Q: The target is an antibiotic biosynthesis monooxygenase from Terriglobia.

Target sequence: MIVLKVDMVVKPGTEEKCREYIHILQENSRQEPGCMLYIGHQSTEDSRKFMFYEQYRDHAALEAHRNAPYFQQYVNAGLDTIMEERSRDLYRAVE

Starting nanobody, numbered sequentially rather than by an antibody scheme: QVQLVESGGGLVQAGGSLRLSCAASGFSVSDADSWWYRQAPGKEREWVAAINEAGDGTWYADSVKGRFTISRDNAKNTVYLQMNSLKPEDTAVYYCNVLLRITPNYARSYWGQGTQVTVSA

Folding the sequences together gives this model.
């Protein structure tokens, strides 16, 4: 199992659009067999800051997520068009 | 210093063509996802075309699909927008935008100053 944490700052005035993209991405990603958890979050202190917490069975499941048709539409042509800053980090559970 | 400079805007009759250029400096365009945006008077800024960092993926807004083509020349460090079959509704300031990969885990957005495109009936 692998965890992907995505931290984002969106362009000013795009916060509602970001929430719309997050809702769509959550709905579609939760139907993927290899996606164990997919939750988007908005910061309580800065309305432009968002965070995804994502869990995948393995790296193949993460790759399948990145190749999904809705990923191209709602990440590459969606979130990335309103993005000011983004960082991505991979984690494993501490056993 | 990261800079983006748009050029190629101007006045054109409906049905005509223009090619916009976005010259980049301080980074390689092959390290960034790139967009063209436009903003018409009294309207919100909207994206119209995108090209990914690898250069093998392109996307277009429905309003310009089939008429506009985004491309990139890595040797000239420049992103282009070929605009064909122009309509008065395409009149706007056109902006270049990049999401630059600064490290493998971190990216940041940068903007050009824009170039005016005016399409007369």
């Amino acid at each position: 199992m692998i965890v992907l944490k995505v931290d984002m700052v969106v362009k000013p005035g795009t916060e509602e659009k970001c929430r719309e993209y997050i809702h769509i991405l959550q709905e579609n990603s939760r139907q993927e067999p290899g996606c164990m958890l997919y939750i988007g979050h908005q910061s309580t202190e800065d309305s432009r800051k968002f965070m995804f917490y994502e869990q995948y069975r393995d790296h193949a499941a993460l790759e399948a997520h990145r190749n999904a048709p809705y990923f191209q539409q709602y990440v590459n042509a969606g979130l990335d068009t309103i993005m000011e800053e983004r960082s991505r980090d991979l984690y494993r559970a501490v056993e | 210093q990261v800079q983006l400079v748009e050029s190629g805007g101007g006045l054109v009759q409906a049905g005509g063509s223009l090619r916009l250029s976005c010259a980049a400096s301080g980074f390689s365009v092959s390290d960034a996802d790139s967009w063209w945006y436009r903003q018409a008077p009294g309207k919100e800024r909207e994206w119209v075309a995108a090209i990914n960092e690898a250069g093998d993926g392109t996307w277009y807004a429905d309003s310009v699909k089939g008429r506009f083509t985004i491309s990139r020349d890595n040797a000239k460090n420049t992103v282009y927008l070929q605009m064909n079959s122009l309509k008065p509704e395409d009149t706007a300031v056109y902006y270049c935008n990049v999401l630059l990969r600064i490290t493998p885990n971190y990216a940041r957005s940068y903007w050009g100053q824009g170039t005016q495109v005016t399409v007369s009936a």

All structures and binding effects here are computed, not measured.

The first variant carries Asn105Lys and Tyr106Phe in the binder's CDR3. Asn105 pairs backbones with the target's Arg88, while Tyr106 lies against the target's Glu85 and hydrogen-bonds to it. What happens?

A: It is predicted to bind worse than the starting design, and cannot be placed reliably on the target. Losing the tyrosine hydroxyl may matter, but either mutation could be responsible.

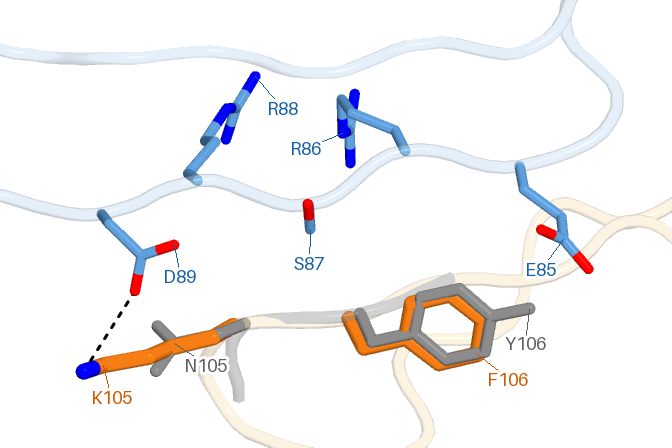
Asn105Lys and Tyr106Phe near the target's Glu85 to Asp89, with old side chains in gray, new ones in orange and target residues in blue. Throughout, dashed lines are the polar contacts of just the one model drawn; the text follows the consensus of the predictions, so the two can differ.

Q: What about Tyr106Phe with Leu99Phe, where CDR3's Leu99 rests against the target's Met83?

A: The pair is predicted to be very damaging, leaving the binding mode uncertain. A rigid ring may crowd Met83, though the missing hydroxyl is again a suspect.

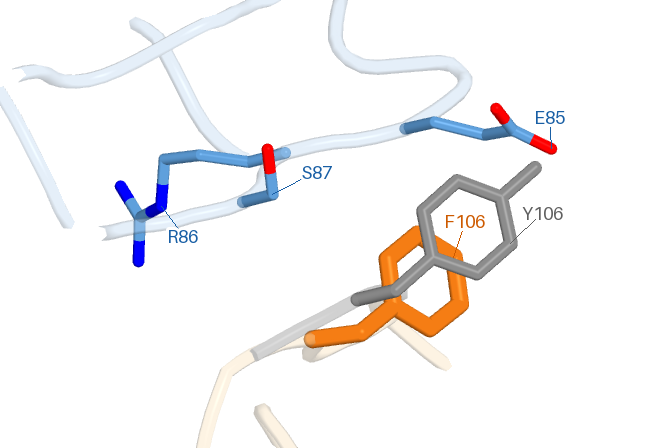
Tyr106Phe beside the target's Glu85, Arg86 and Ser87.

Q: Asn97 in CDR3 hydrogen-bonds to the target's Lys11. How does Asn97Glu fare?

A: It underperforms badly in silico, with no dependable placement. Glutamate could in principle pair with lysine, so its extra length or the cost of burying a charge may be the obstacle.

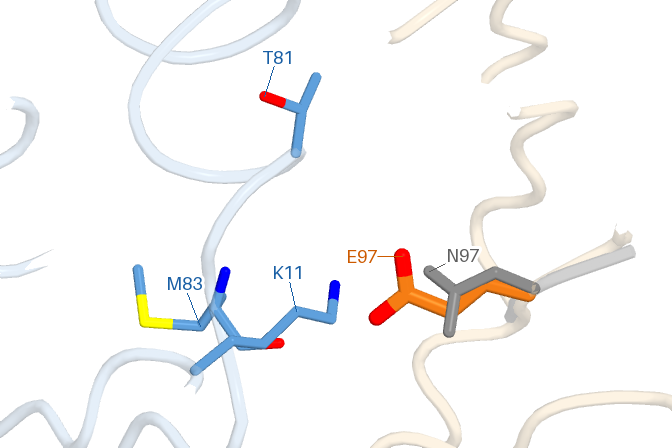
Asn97Glu laid onto the earlier pose, near the target's Lys11, Thr81 and Met83.

Q: Asp33 in CDR1 sits near the target's Asp80, which is also negative. What if Asp33Ser accompanies Tyr106Phe?

A: The variant is a poorer predicted binder, and its position is unresolved. Serine should ease the repulsion, but any benefit may be masked by the loss of Tyr106's hydrogen bond.

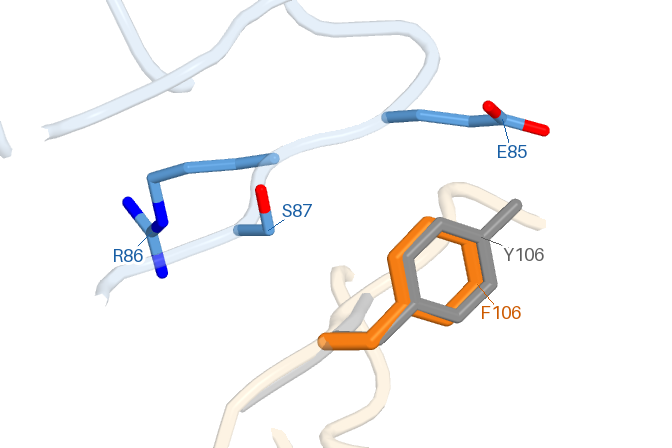
Tyr106Phe next to the target's Glu85, Arg86 and Ser87.

Q: And Arg108Phe, at a CDR3 residue that forms a salt bridge with the target's Glu85?

A: It is predicted to destabilize the complex greatly, and no trustworthy arrangement emerges. A bulky hydrophobic ring probably suits this acidic patch poorly.

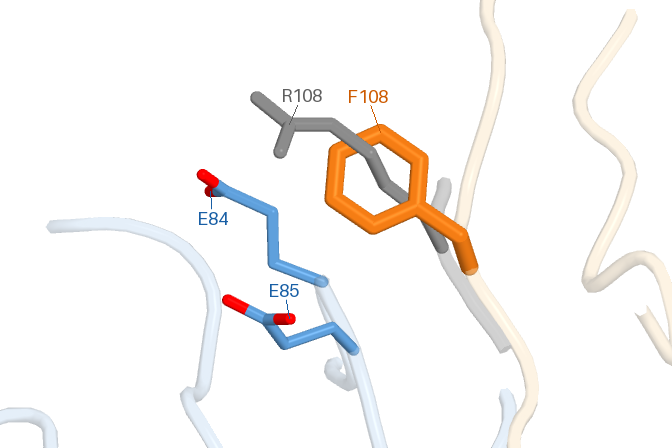
Arg108Phe near the target's Glu84 and Glu85.

Q: Next come Asp33Asn, near the target's Asp80, and Ser109Asp. Ser109 in CDR3 nestles against the target's Glu84 and pairs backbones with it.

A: Predicted binding is far worse, with no clear docking geometry. One like-charge pairing goes, but another plausibly appears beside Glu84; the two effects cannot be separated.

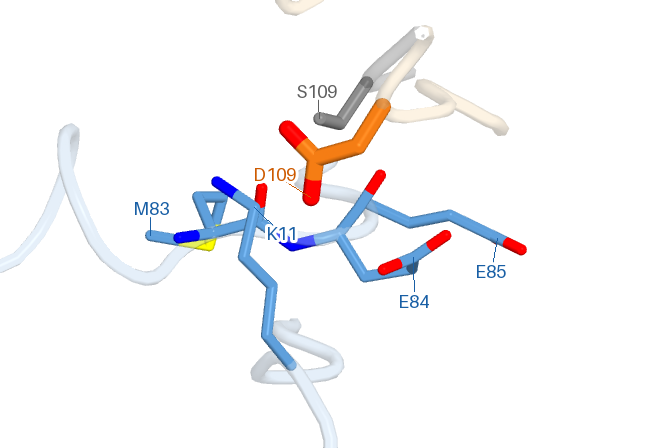
Ser109Asp laid onto the earlier pose, near the target's Lys11, Met83, Glu84 and Glu85.

Q: What does Tyr106Met do alone, replacing the ring that contacts the target's Glu85?

A: It makes a much poorer predicted binder whose placement is doubtful. Methionine offers neither the flat surface nor the hydroxyl, and both may help hold CDR3 in place.

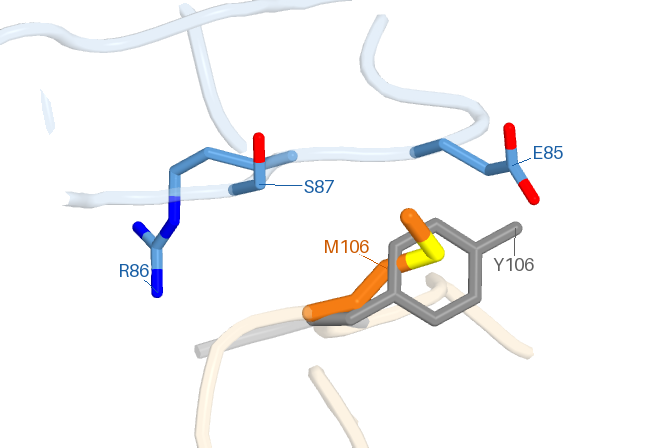
Tyr106Met alongside the target's Glu85, Arg86 and Ser87.

Q: How about Ser109Trp, at the serine lying against the target's Glu84?

A: It is predicted to be highly damaging, and the model settles on no convincing complex. Where the backbones run this close, there is probably little room for tryptophan.

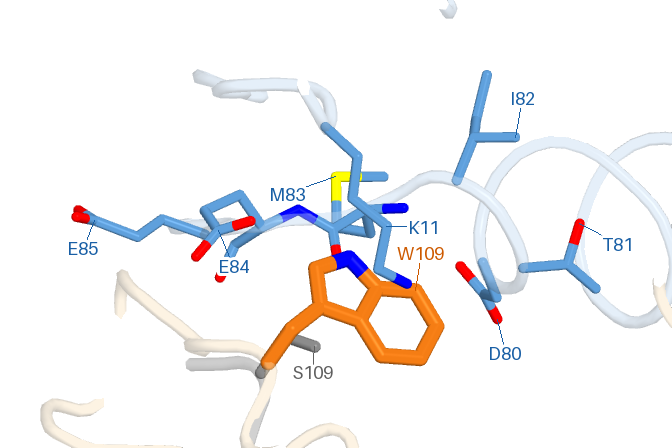
Ser109Trp laid onto the earlier pose, near the target's Lys11 and Asp80 to Glu85.

Q: Trp59 in CDR2 covers Asn76 and Ala77 on a target helix. What comes of Trp59Thr?

A: The variant underperforms in silico, and its contacts cannot be assigned with confidence. Threonine is likely too small to cover that stretch of helix.

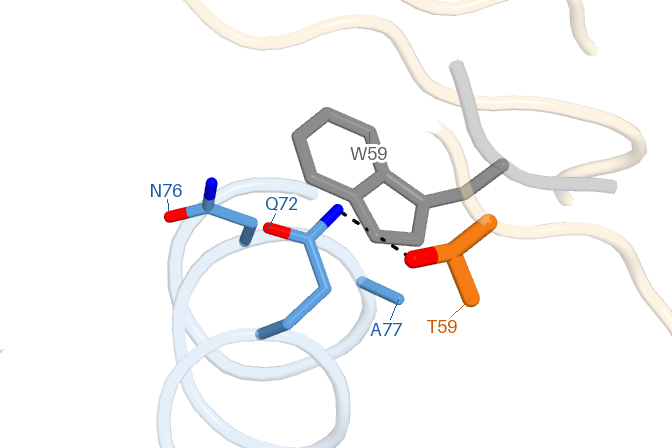
Trp59Thr by the target's Gln72, Asn76 and Ala77.

Q: And Asn105His, where the binder's backbone meets that of the target's Arg88?

A: It is predicted to bind worse, with an uncertain orientation. Histidine could keep the same backbone bond, so the known contacts do not explain the loss.

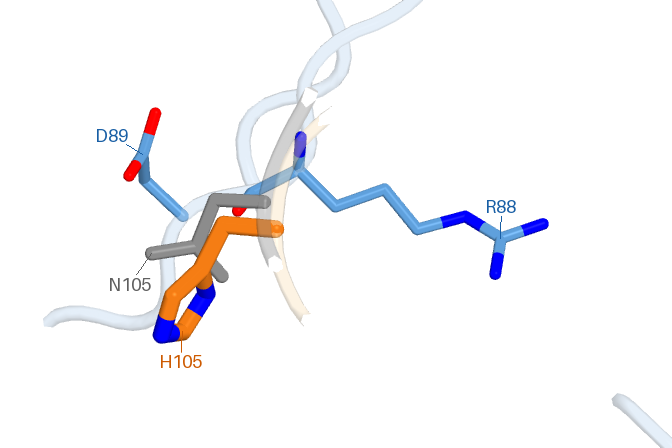
Asn105His near the target's Arg88 and Asp89.

Q: Now Asn105Lys, opposite the target's Arg88, comes with Trp35Phe. Trp35 in CDR1 presses against the target's Asp80 and Thr81.

A: This variant outperforms the starting design in silico and becomes the current lead. Phe35 keeps both contacts with a smaller ring. Lys105 retains the backbone pairing and adds a salt bridge to the target's Asp89. That charge match may help, but neither mutation is tested alone.

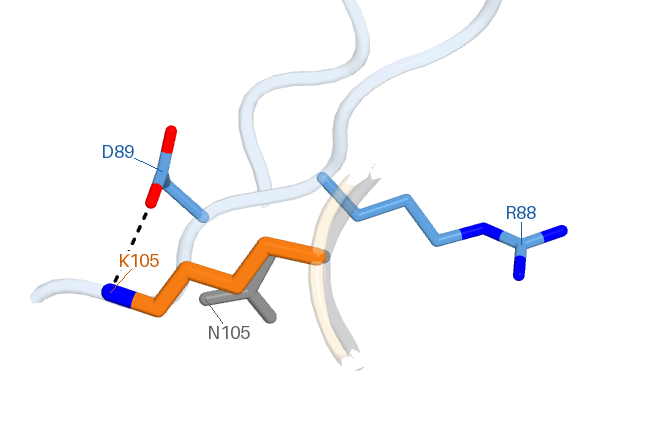
Asn105Lys with the target's Arg88 and Asp89.

Q: On that background, what does Asp33Gly do to the acid facing the target's Asp80?

A: It is predicted to stabilize the complex greatly, and this variant is now the current lead. Gly33 has no lasting contact, but other binder residues gain some: Tyr37 hydrogen-bonds to the target's Lys11, Asn52 meets Asn76, and Leu99 reaches Asp80. Removing the charge and its bulk probably lets the surfaces settle closer. Serine and asparagine also remove the charge, but their companion mutations prevent a fair comparison.

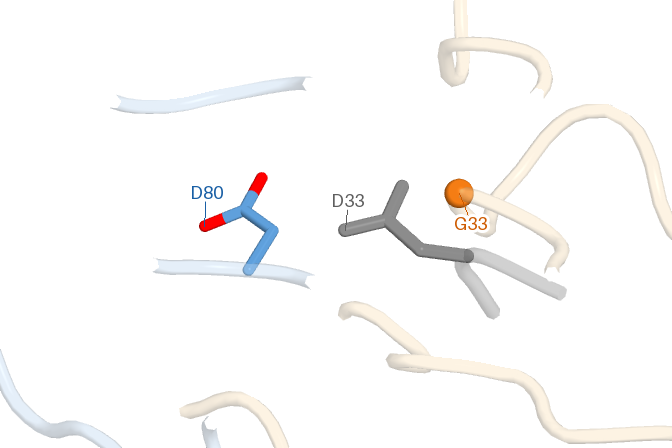
Asp33Gly opposite the target's Asp80.

Q: What about Asn52Tyr with Asn97Leu? Asn52 in CDR2 now touches the target's Asn76, and Asn97 bonds to its Lys11.

A: The pair is predicted to bind far worse than the current lead. The nanobody shifts to a different pose, with Tyr52 against the target's Gln72, Gln73 and Ala77, and Leu97 against its Pro69. Leucine cannot hydrogen-bond to Lys11 and tyrosine needs more room, so either could drive the move.

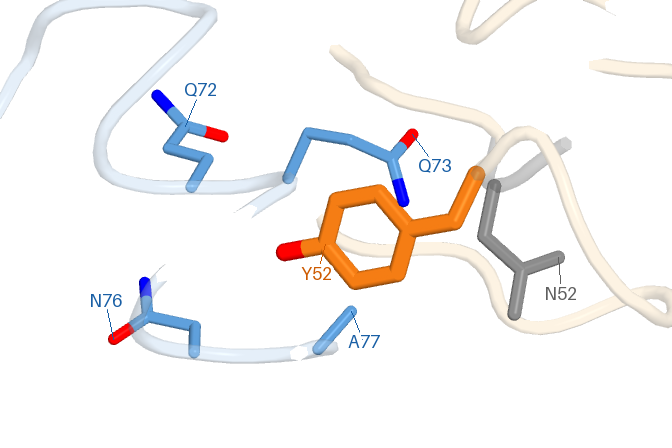
Asn52Tyr with the old binder laid onto the new pose, near the target's Gln72, Gln73, Asn76 and Ala77.

Q: The next variant combines Phe35Asn and Tyr106Arg. Phe35 contacts the target's Asp80 and Thr81; Tyr106 bonds to Glu85 and, in the current lead, lies along Glu85, Arg86 and Ser87.

A: It underperforms severely in silico, without a credible binding mode. Both positions give up an aromatic ring, and the lost packing may outweigh any attraction between arginine and Glu85.

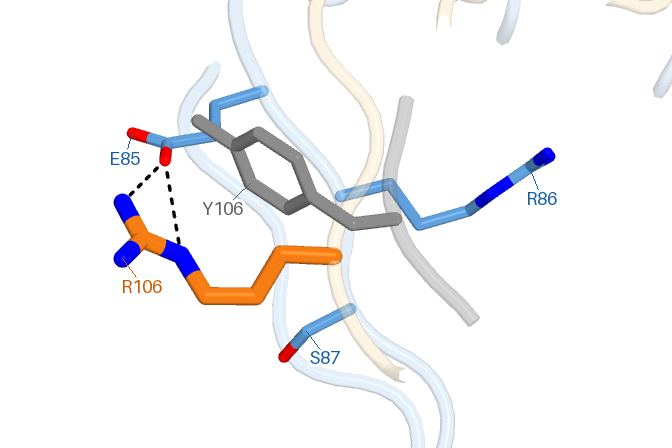
Tyr106Arg beside the target's Glu85, Arg86 and Ser87.

Q: And Tyr106Glu with Arg108Ile? Tyr106 lies along that same target strand, while Arg108 now only grazes Glu84 and Glu85.

A: Together they are predicted to be very damaging, and the geometry becomes unreliable. Glutamate removes the ring and may repel Glu85, though isoleucine could contribute too.

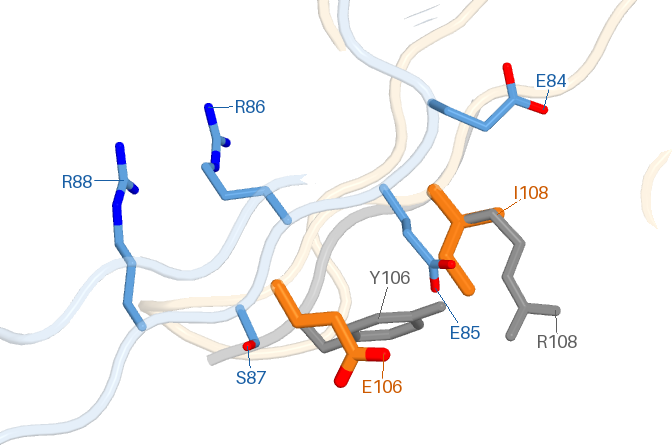
Tyr106Glu and Arg108Ile laid onto the earlier pose, near the target's Glu84 to Arg88.

Q: In the current lead, Lys105's only steady contact is its backbone pairing with the target's Arg88. How does Lys105His compare?

A: It is a poorer predicted binder, although His105 keeps the pairing and adds a hydrogen bond to Arg88's backbone. The contacts do not account for this; perhaps a mostly neutral histidine gives up a looser attraction to the target's Asp89.

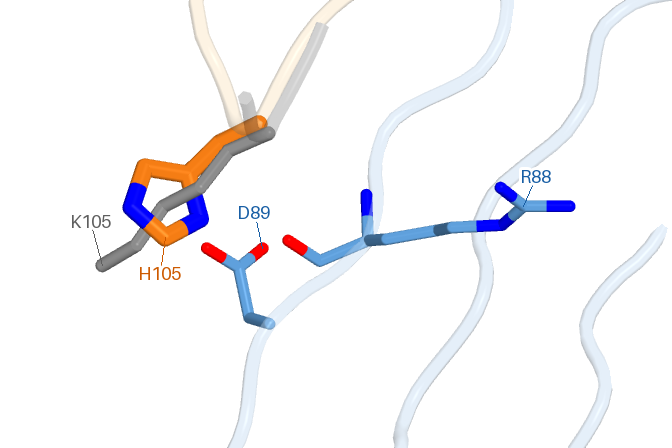
Lys105His near the target's Arg88 and Asp89.

Q: What of Tyr106Asp alone, at the ring spanning the target's Glu85 to Ser87?

A: It is predicted to destabilize the complex sharply, leaving no well-defined fit. A short acid probably loses the packing and repels Glu85. Every variant lacking this tyrosine does worse, whatever replaces it.

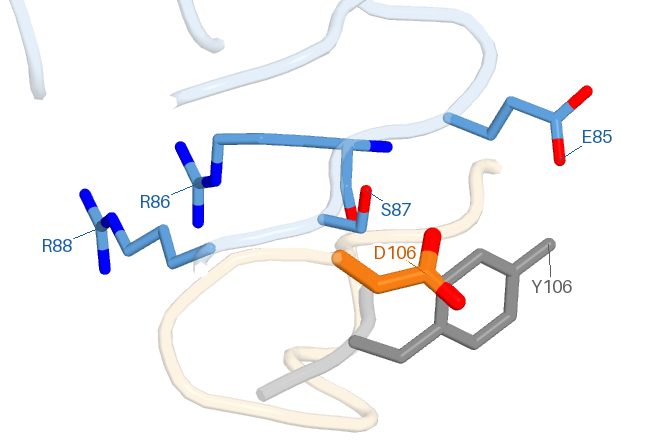
Tyr106Asp laid onto the earlier pose, near the target's Glu85 to Arg88.

Q: Its CDR3 neighbor Ala107 pairs backbones with the target's Arg86. What does Ala107Asp do?

A: It is predicted to be advantageous, and the variant becomes the current lead. Asp107 keeps the pairing and forms salt bridges with the target's Arg86 and Arg88, while the binder's Pro104 gains a backbone hydrogen bond to Arg88. Side chains alternate sides along a strand, which likely explains why aspartate suits 107, facing arginines, but not 106, facing glutamate.

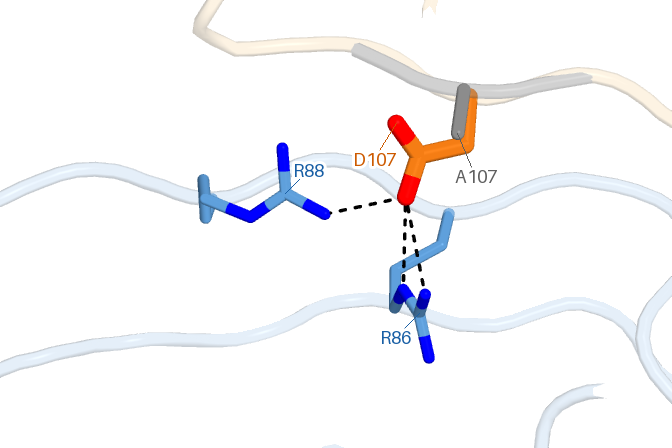
Ala107Asp with the target's Arg86 and Arg88.

Q: And Arg108Ala, where the arginine just brushes the target's Glu84 and Glu85?

A: It is predicted to be tolerated, with essentially no change, so the current lead stands. Alanine makes similarly faint contact. The arginine seems dispensable here, which suggests that the earlier loss with phenylalanine reflects bulk, or a salt bridge that matters more in the starting design.

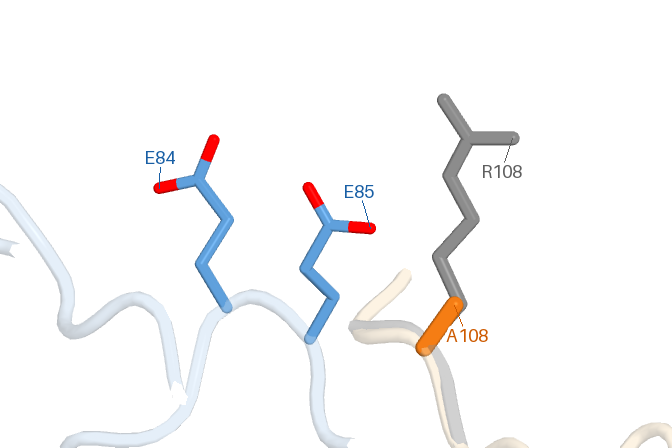
Arg108Ala near the target's Glu84 and Glu85.

Q: Which design is best overall?

A: The one carrying Asp33Gly, Trp35Phe, Asn105Lys and Ala107Asp. It is predicted to bind far better than the starting design, with a confidently modelled interface that includes the salt bridge from Lys105 to the target's Asp89.

Its sequence is: QVQLVESGGGLVQAGGSLRLSCAASGFSVSDAGSFWYRQAPGKEREWVAAINEAGDGTWYADSVKGRFTISRDNAKNTVYLQMNSLKPEDTAVYYCNVLLRITPKYDRSYWGQGTQVTVSA

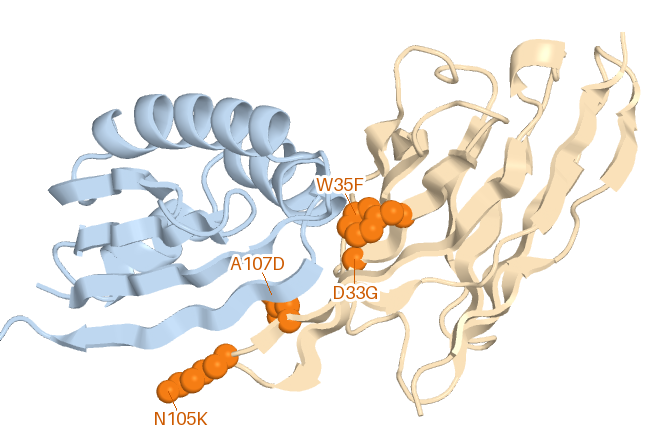
The whole final complex, with the target pale blue, the binder pale orange and side chains that differ from the start as orange spheres.

Q: What does this target want from a binder?

A: The predictions favor a CDR3 that pairs backbones with the target strand at Glu84, Arg86 and Arg88, with side chains matched to their neighbors: lysine at 105 for Asp89, tyrosine at 106 over Glu85, aspartate at 107 for the arginines, and a small serine at 109. Position 108 can be arginine or alanine.

Over the target's helical surface, they favor aromatic cover, with the binder's Phe35 and Trp47 at Thr81 and its Trp59 along Gln72, Asn76 and Ala77. Glycine at 33 leaves room for Asp80, and Leu99 meets Asp80 and Met83. The target's Lys11 is held by hydrogen bonds from Tyr37 and Asn97 and by contact with Trp111.

They argue against acids facing the target's Asp80, Glu84 or Glu85, glutamate at 97, histidine at 105, bulky rings at 108 or 109, shrinking Trp59 and replacing Tyr106.